Student: The target is a bacterial 4-hydroxybenzoyl-CoA thioesterase: MKIVHHANYVRYLELARVAWMDEHDRPYRAYVAEGLHFATIRVEVDYRRSAAFDDVLEIATWMEWVRGASLRMSYAIHREGEVLAVAATEHAMVDESGRPRRIPKDRRDALATRALSRRQGA

The starting minibinder is: GEEEEELEELERRAGISYATIDPRAVEDGDGDGAALDYARSRKRKFSKKFRRQVAALIRALAAR

Co-folded model of the target and the binder:
Amino acid sequence: MKIVHHANYVRYLELARVAWMDEHDRPYRAYVAEGLHFATIRVEVDYRRSAAFDDVLEIATWMEWVRGASLRMSYAIHREGEVLAVAATEHAMVDESGRPRRIPKDRRDALATRALSRRQGA
Amino acid sequence: GEEEEELEELERRAGISYATIDPRAVEDGDGDGAALDYARSRKRKFSKKFRRQVAALIRALAAR
Repeated sequence: MKIVHHANYVRYLELARVAWMDEHDRPYRAYVAEGLHFATIRVEVDYRRSAAFDDVLEIATWMEWVRGASLRMSYAIHREGEVLAVAATEHAMVDESGRPRRIPKDRRDALATRALSRRQGA
Repeated sequence: GEEEEELEELERRAGISYATIDPRAVEDGDGDGAALDYARSRKRKFSKKFRRQVAALIRALAAR
């Protein structure tokens, strides 16, 4: 039985965030078409139980907050109803040269209605 | 019943997405695309045990 290395969880969080954006925001490629990217600036993982590569992982994802230039996502990773990890990531909007940019106002406003914590400052 | 309605309301208001990830699909190289498609195309219902645990986490975060 091969154990999933803890660093692999970061890839799973990214996949889950992209799926969340497809469902609740817009496809990530729409940001890219405007010359914008979400750069990951923080990753937090609380590892509670190990996972095997044979497992099918269940992931719940939601937005904790969105601000003028950044947002935070939260995740719960389970296997057959057992908690394996709880996680969060933070992302800042940047342009193609890596300079900080504000999240477009229409997207910030839309995301704020979906975030668990109502809008926190501009 | 009443619990199901409460879970559905919380899930809707919190904007939760549920998905599955297959670690082997992610590891095998075509994995980012295939694993993402698997997560998006998932038809299996998620257990109430899982949903309750997620709801508890969300309530704890909202209380902060």

Tutor: All structures and effects here are model-based predictions, untested by experiment.

Student: Will D32F, I58V and L61R let the binder engage the target more strongly?

Tutor: Yes, more strongly, by prediction, and this mutant becomes the baseline. D32F trades a salt bridge with target R11 for packing against target E14, L15 and V18, a helical patch that seems to suit a ring. L61R gives up target W62 and L116 but pairs with target E64, while binder V58 still covers both. The three mutations share the credit.

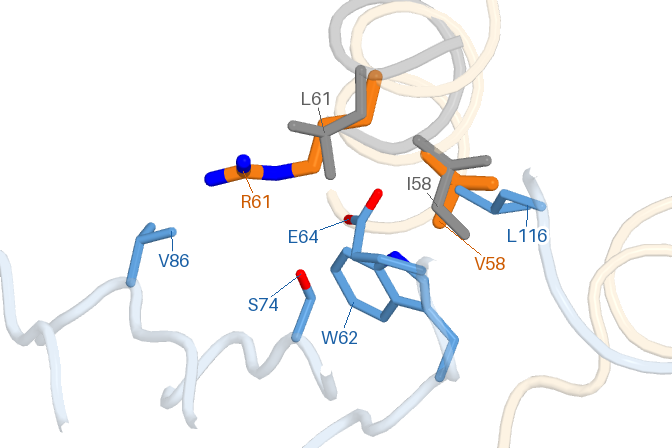
L61R and I58V near target W62, E64 and L116, with old side chains gray, new ones orange and target residues blue. The close-ups each come from a single predicted structure, whose polar contacts are dashed; some don't hold up in repeat predictions, and the text doesn't count them.

Student: Could Y18Q, F32K and F50M boost affinity?

Tutor: No, they likely reduce it. Three binder rings disappear: Y18Q and F50M both lose target A60, and F32K only grazes target L15. Flexible chains probably cover these nonpolar patches less well.

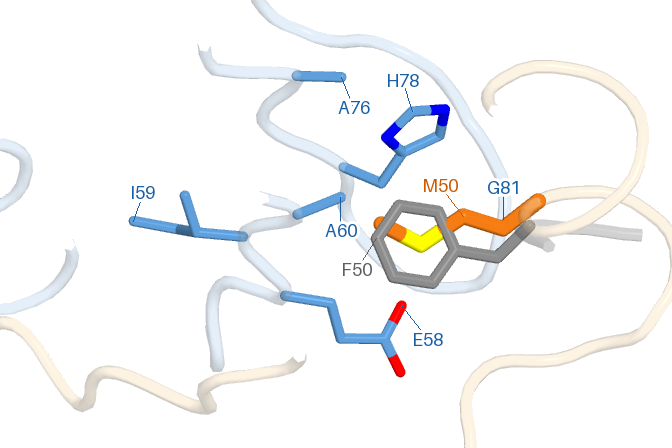
F50M beside target E58, I59, A60 and H78.

Student: Do A14K, Y18W and F32I weaken the interaction?

Tutor: Yes, they are predicted to weaken it. A14K gains packing with target L116 and Y18W keeps target A60, but F32I loses target E14 and V18. Hydrophobicity without the ring's reach may be insufficient there.

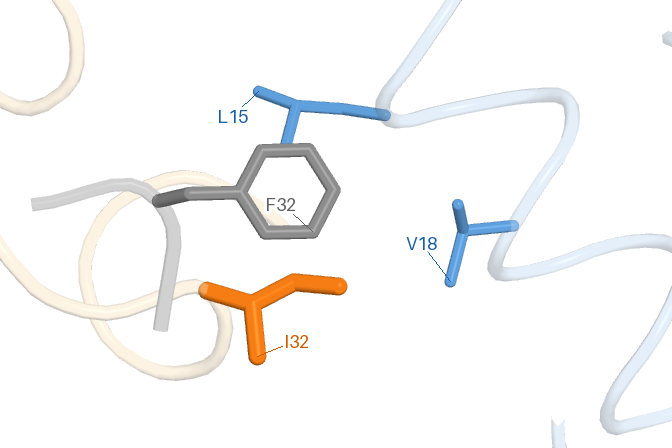
F32I near target L15 and V18, with the old binder laid onto the new pose.

Student: Are A19I, T20R and L57R likely to make the binder stickier?

Tutor: Yes, likely stickier, and this becomes the baseline. On the binder's strand, A19I keeps its backbone hydrogen bond to target I59 and reaches target A16. T20R, previously scarcely in contact, lies against target V56 and takes over from binder R44 in pairing with target E58. These gains plausibly outweigh L57R losing target V86 and approaching the positive target R48.

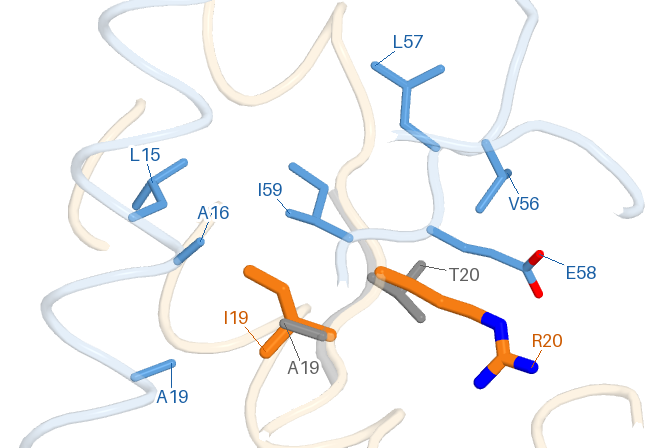
A19I and T20R near target A16, V56, E58 and I59.

Student: Should the mutant with Y18F, P23V and K43R bind worse than the baseline?

Tutor: No, it is predicted to bind about the same, so the baseline stays. P23V adds a backbone hydrogen bond with target D55 but loses target V4 and Y12. Y18F keeps target A60, and binder position 43 makes no lasting contact either way. Binder R20 loses its salt bridge, so gains and losses may cancel.

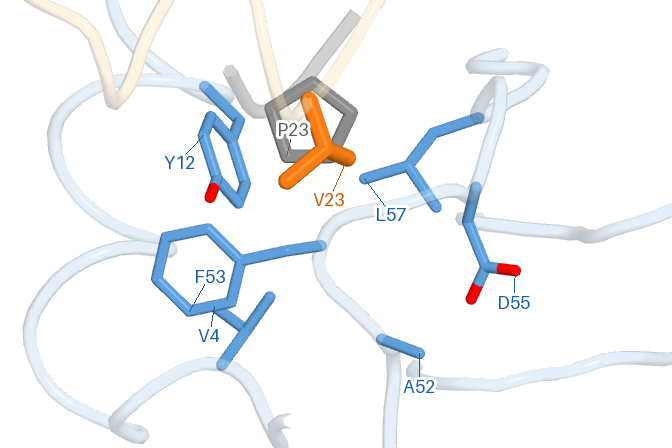
P23V among target V4, Y12, F53, D55 and L57.

Student: In what direction, if any, would S17D, V54R and R61A move binding?

Tutor: Sharply downward, in the model. S17D loses a hydrogen bond to target E23 and puts an acid near that acid. V54R brings charge against the nonpolar target A60, and R61A removes the salt bridge to target E64. Each could hurt.

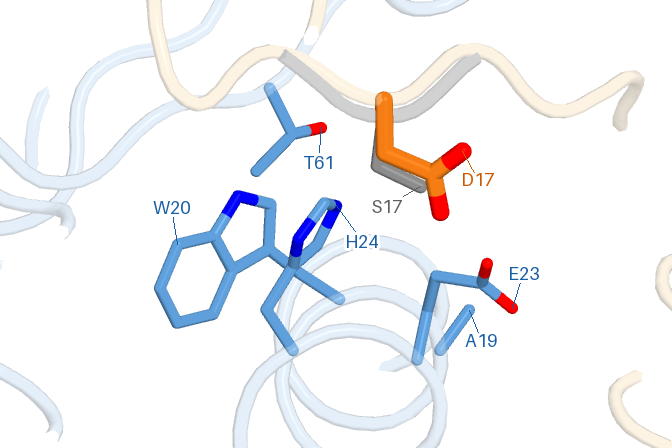
S17D near target W20, E23 and T61.

Student: Will R12W, P23A and V54M let the binder engage more strongly?

Tutor: No, much less strongly, by prediction. R12W adds packing with target H24 and R114, but P23A loses target V4 and F53, and V54M hardly meets target A60. The compact valine may fit that site better.

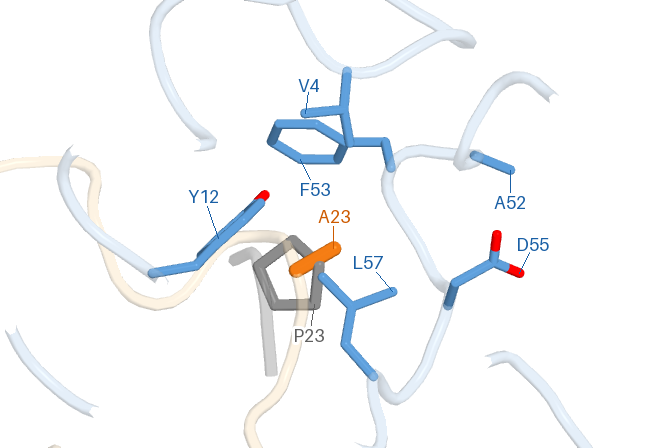
P23A among target V4, Y12, F53 and D55.

Student: Could I16A, V26P and Q53S boost affinity?

Tutor: No, they likely reduce it greatly. V26P loses target R11 and Y12, and proline may distort that binder helix. Q53S keeps target H78 but no longer reaches the backbone of target G81. I16A replaces a marginal contact with a backbone hydrogen bond to target H24.

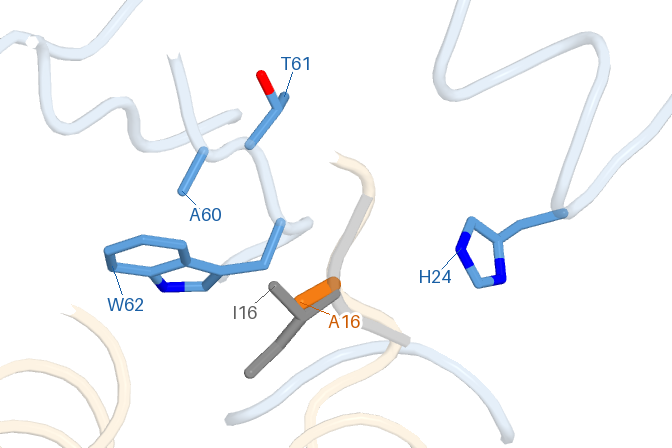
I16A near target H24, T61 and W62.

Student: Do E27D, F50P and V54L weaken the interaction?

Tutor: Yes, a large weakening is predicted. E27D gains hydrogen bonds to target N8 and Y12, but F50P abandons target E58, I59 and A60 and may disrupt its own helix. V54L also leaves target A60, shifting to target W62.

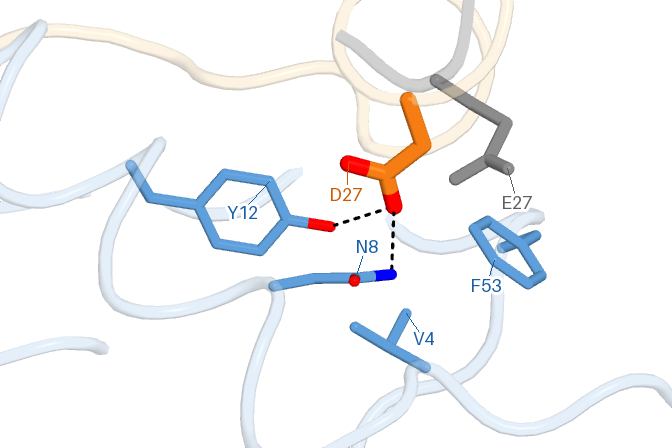
E27D beside target N8, Y12 and F53.

Student: Are I19L, R20D and R24I likely to make the binder stickier?

Tutor: No, likely far less sticky, and the pose shifts. R20D turns attraction to target E58 into probable repulsion, R24I loses the salt bridge to target D54, and I19L loses target A16. This acidic stretch seems to prefer a positive partner.

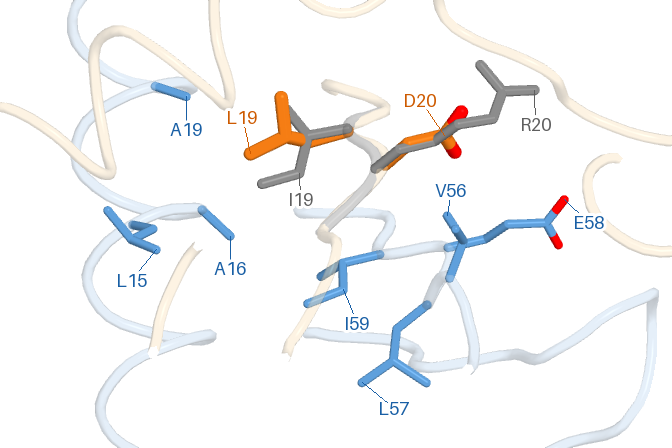
I19L and R20D near target A16, V56 and E58.

Student: Should the mutant with R12K, I16L and I21S bind worse than the baseline?

Tutor: Yes, far worse, by prediction. No reliable pose emerges, so its contacts are unknown. In the baseline, binder I21 nestles against target Y12, L15 and I59, and a small polar serine would presumably leave that pocket unfilled.

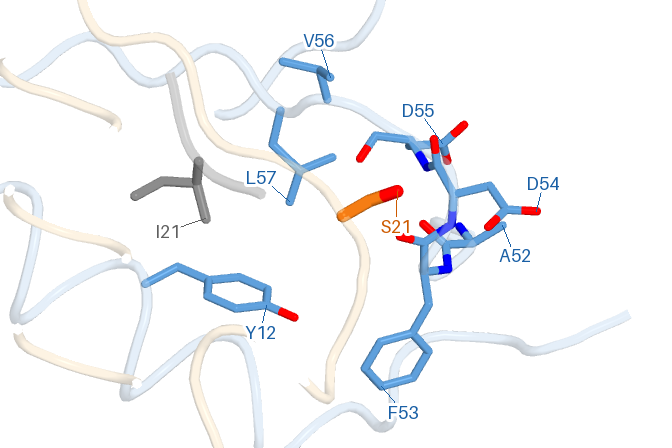
I21S near target Y12 and L57, with the mutant laid onto the baseline's pose.

Student: Which way, if any, would R12Q, S17L and R24W move binding?

Tutor: Predicted binding stays put, as does the baseline. S17L trades its hydrogen bond to target E23 for wider packing. R24W replaces the salt bridge to target D54 with a hydrogen bond and keeps target F53. R12Q loses a backbone hydrogen bond to target R114. The exchanges apparently balance.

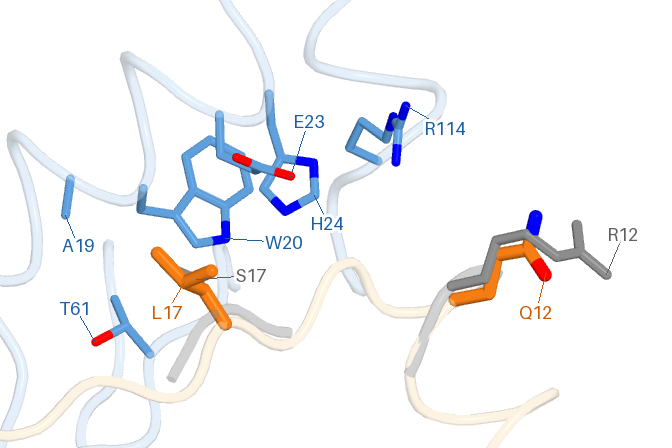
S17L and R12Q near target W20, E23 and R114.

Student: Will R12K, F46W and F50K let the binder engage more strongly?

Tutor: No, far less strongly, in the model. R12K keeps its bond to target R114. F50K forms a salt bridge with target E58 but leaves target I59, A60 and H78. F46W spreads over those residues, yet a ring supplied from the loop seems a poor substitute.

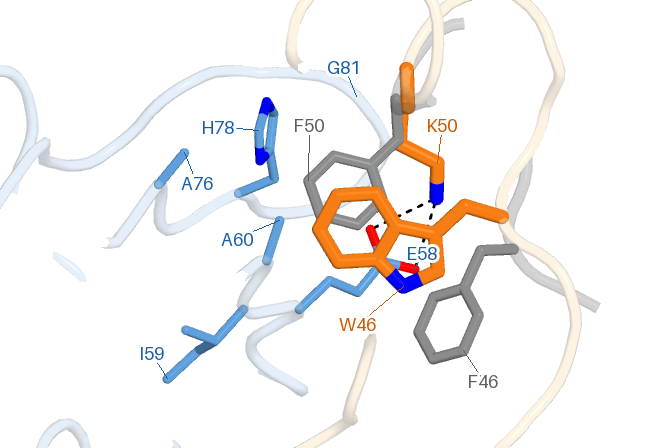
F50K and F46W near target E58, I59, A60 and H78.

Student: Could Y18F, P23V and R40K boost affinity?

Tutor: Yes, they likely boost it, giving a new baseline. Y18F retains target A60, P23V again bonds to the backbone of target D55, and binder R24 gains a backbone bond with target F53. R40K keeps the salt bridge to target D22 without sitting close to the positive target R29. Since Y18F and P23V bring no gain alongside K43R, that relief may matter, although R40K never appears alone.

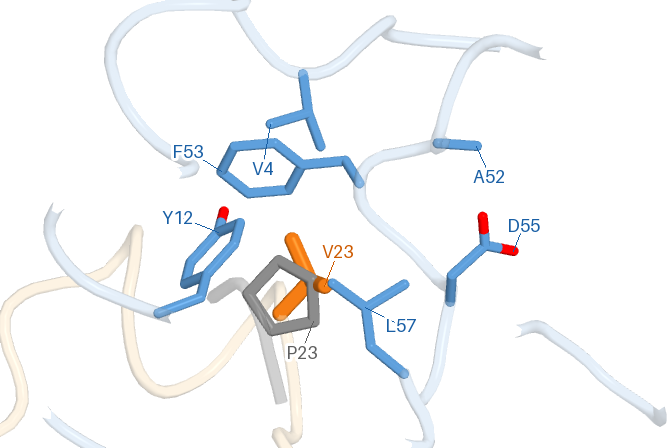
P23V beside target F53, D55 and L57.

Student: Do D28L, F50A and A62L weaken the interaction?

Tutor: Yes, the modelled interaction weakens. F50A keeps only target H78 from the ring's broad footprint. A62L gains packing with target L116, apparently too little to compensate, and binder position 28 has no stable contact before or after.

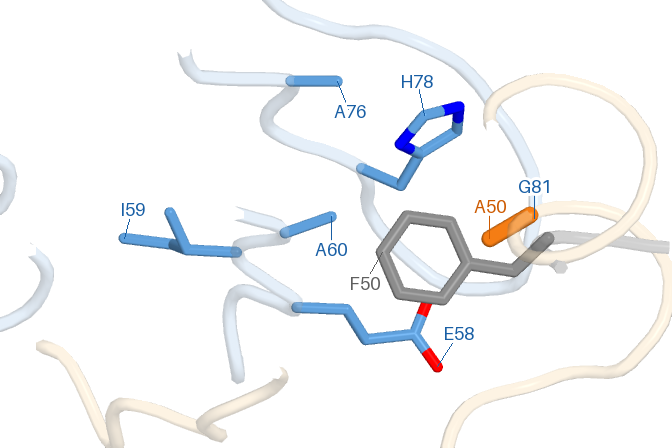
F50A near target E58, I59, A60 and H78.

Student: Are F46L, F50A and Q53D likely to make the binder stickier?

Tutor: No, likely less sticky. F46L still touches target E58, and Q53D adds a hydrogen bond to target H78, but F50A again loses its packing along the target's strand, the probable cost.

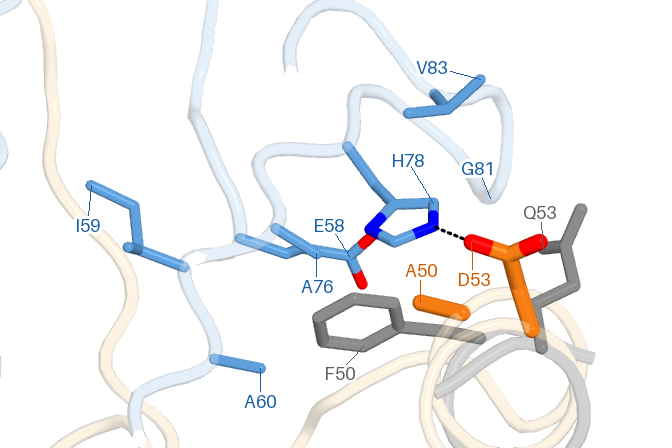
F50A and Q53D near target A60, H78 and G81.

Student: Which design is best overall?

Tutor: The one carrying Y18F, A19I, T20R, P23V, D32F, R40K, L57R, I58V and L61R, which is predicted to bind far better than the start: GEEEEELEELERRAGISFIRIDVRAVEDGDGFGAALDYAKSRKRKFSKKFRRQVAARVRARAAR

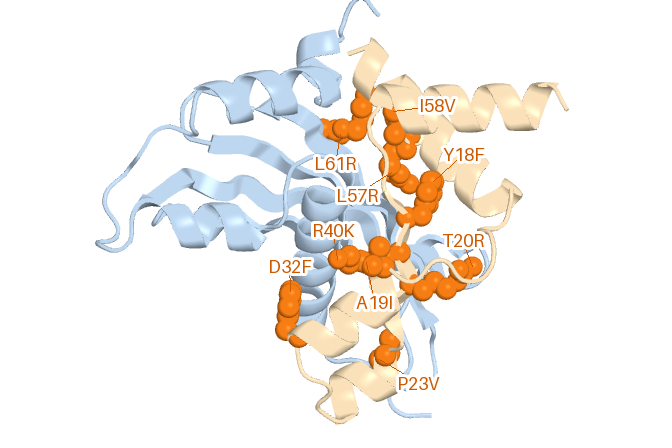
The whole final complex, with the target pale blue, the binder pale orange and mutated side chains as orange spheres.

Student: What does this target want from a binder?

Tutor: The predictions favor a binder strand whose positions 17, 19 and 21 pair backbone to backbone with target T61, I59 and L57, with isoleucines at 19 and 21 filling nonpolar space. They favor phenylalanine at binder 32 against target L15 and V18, phenylalanine at 50 across target E58, I59, A60 and H78, and compact valines at binder 26 and 54. Around these, positive side chains at binder 20, 40 and 61 meet target E58, D22 and E64, while binder 17 and 24 appear able to trade polar contacts for packing.

They disfavor acids beside target E23 or E58, prolines at binder 26 or 50, a small polar residue at 21, longer chains at 54, and losing the rings at 32 or 50. Because the mutations come in groups, each single-position preference remains an inference.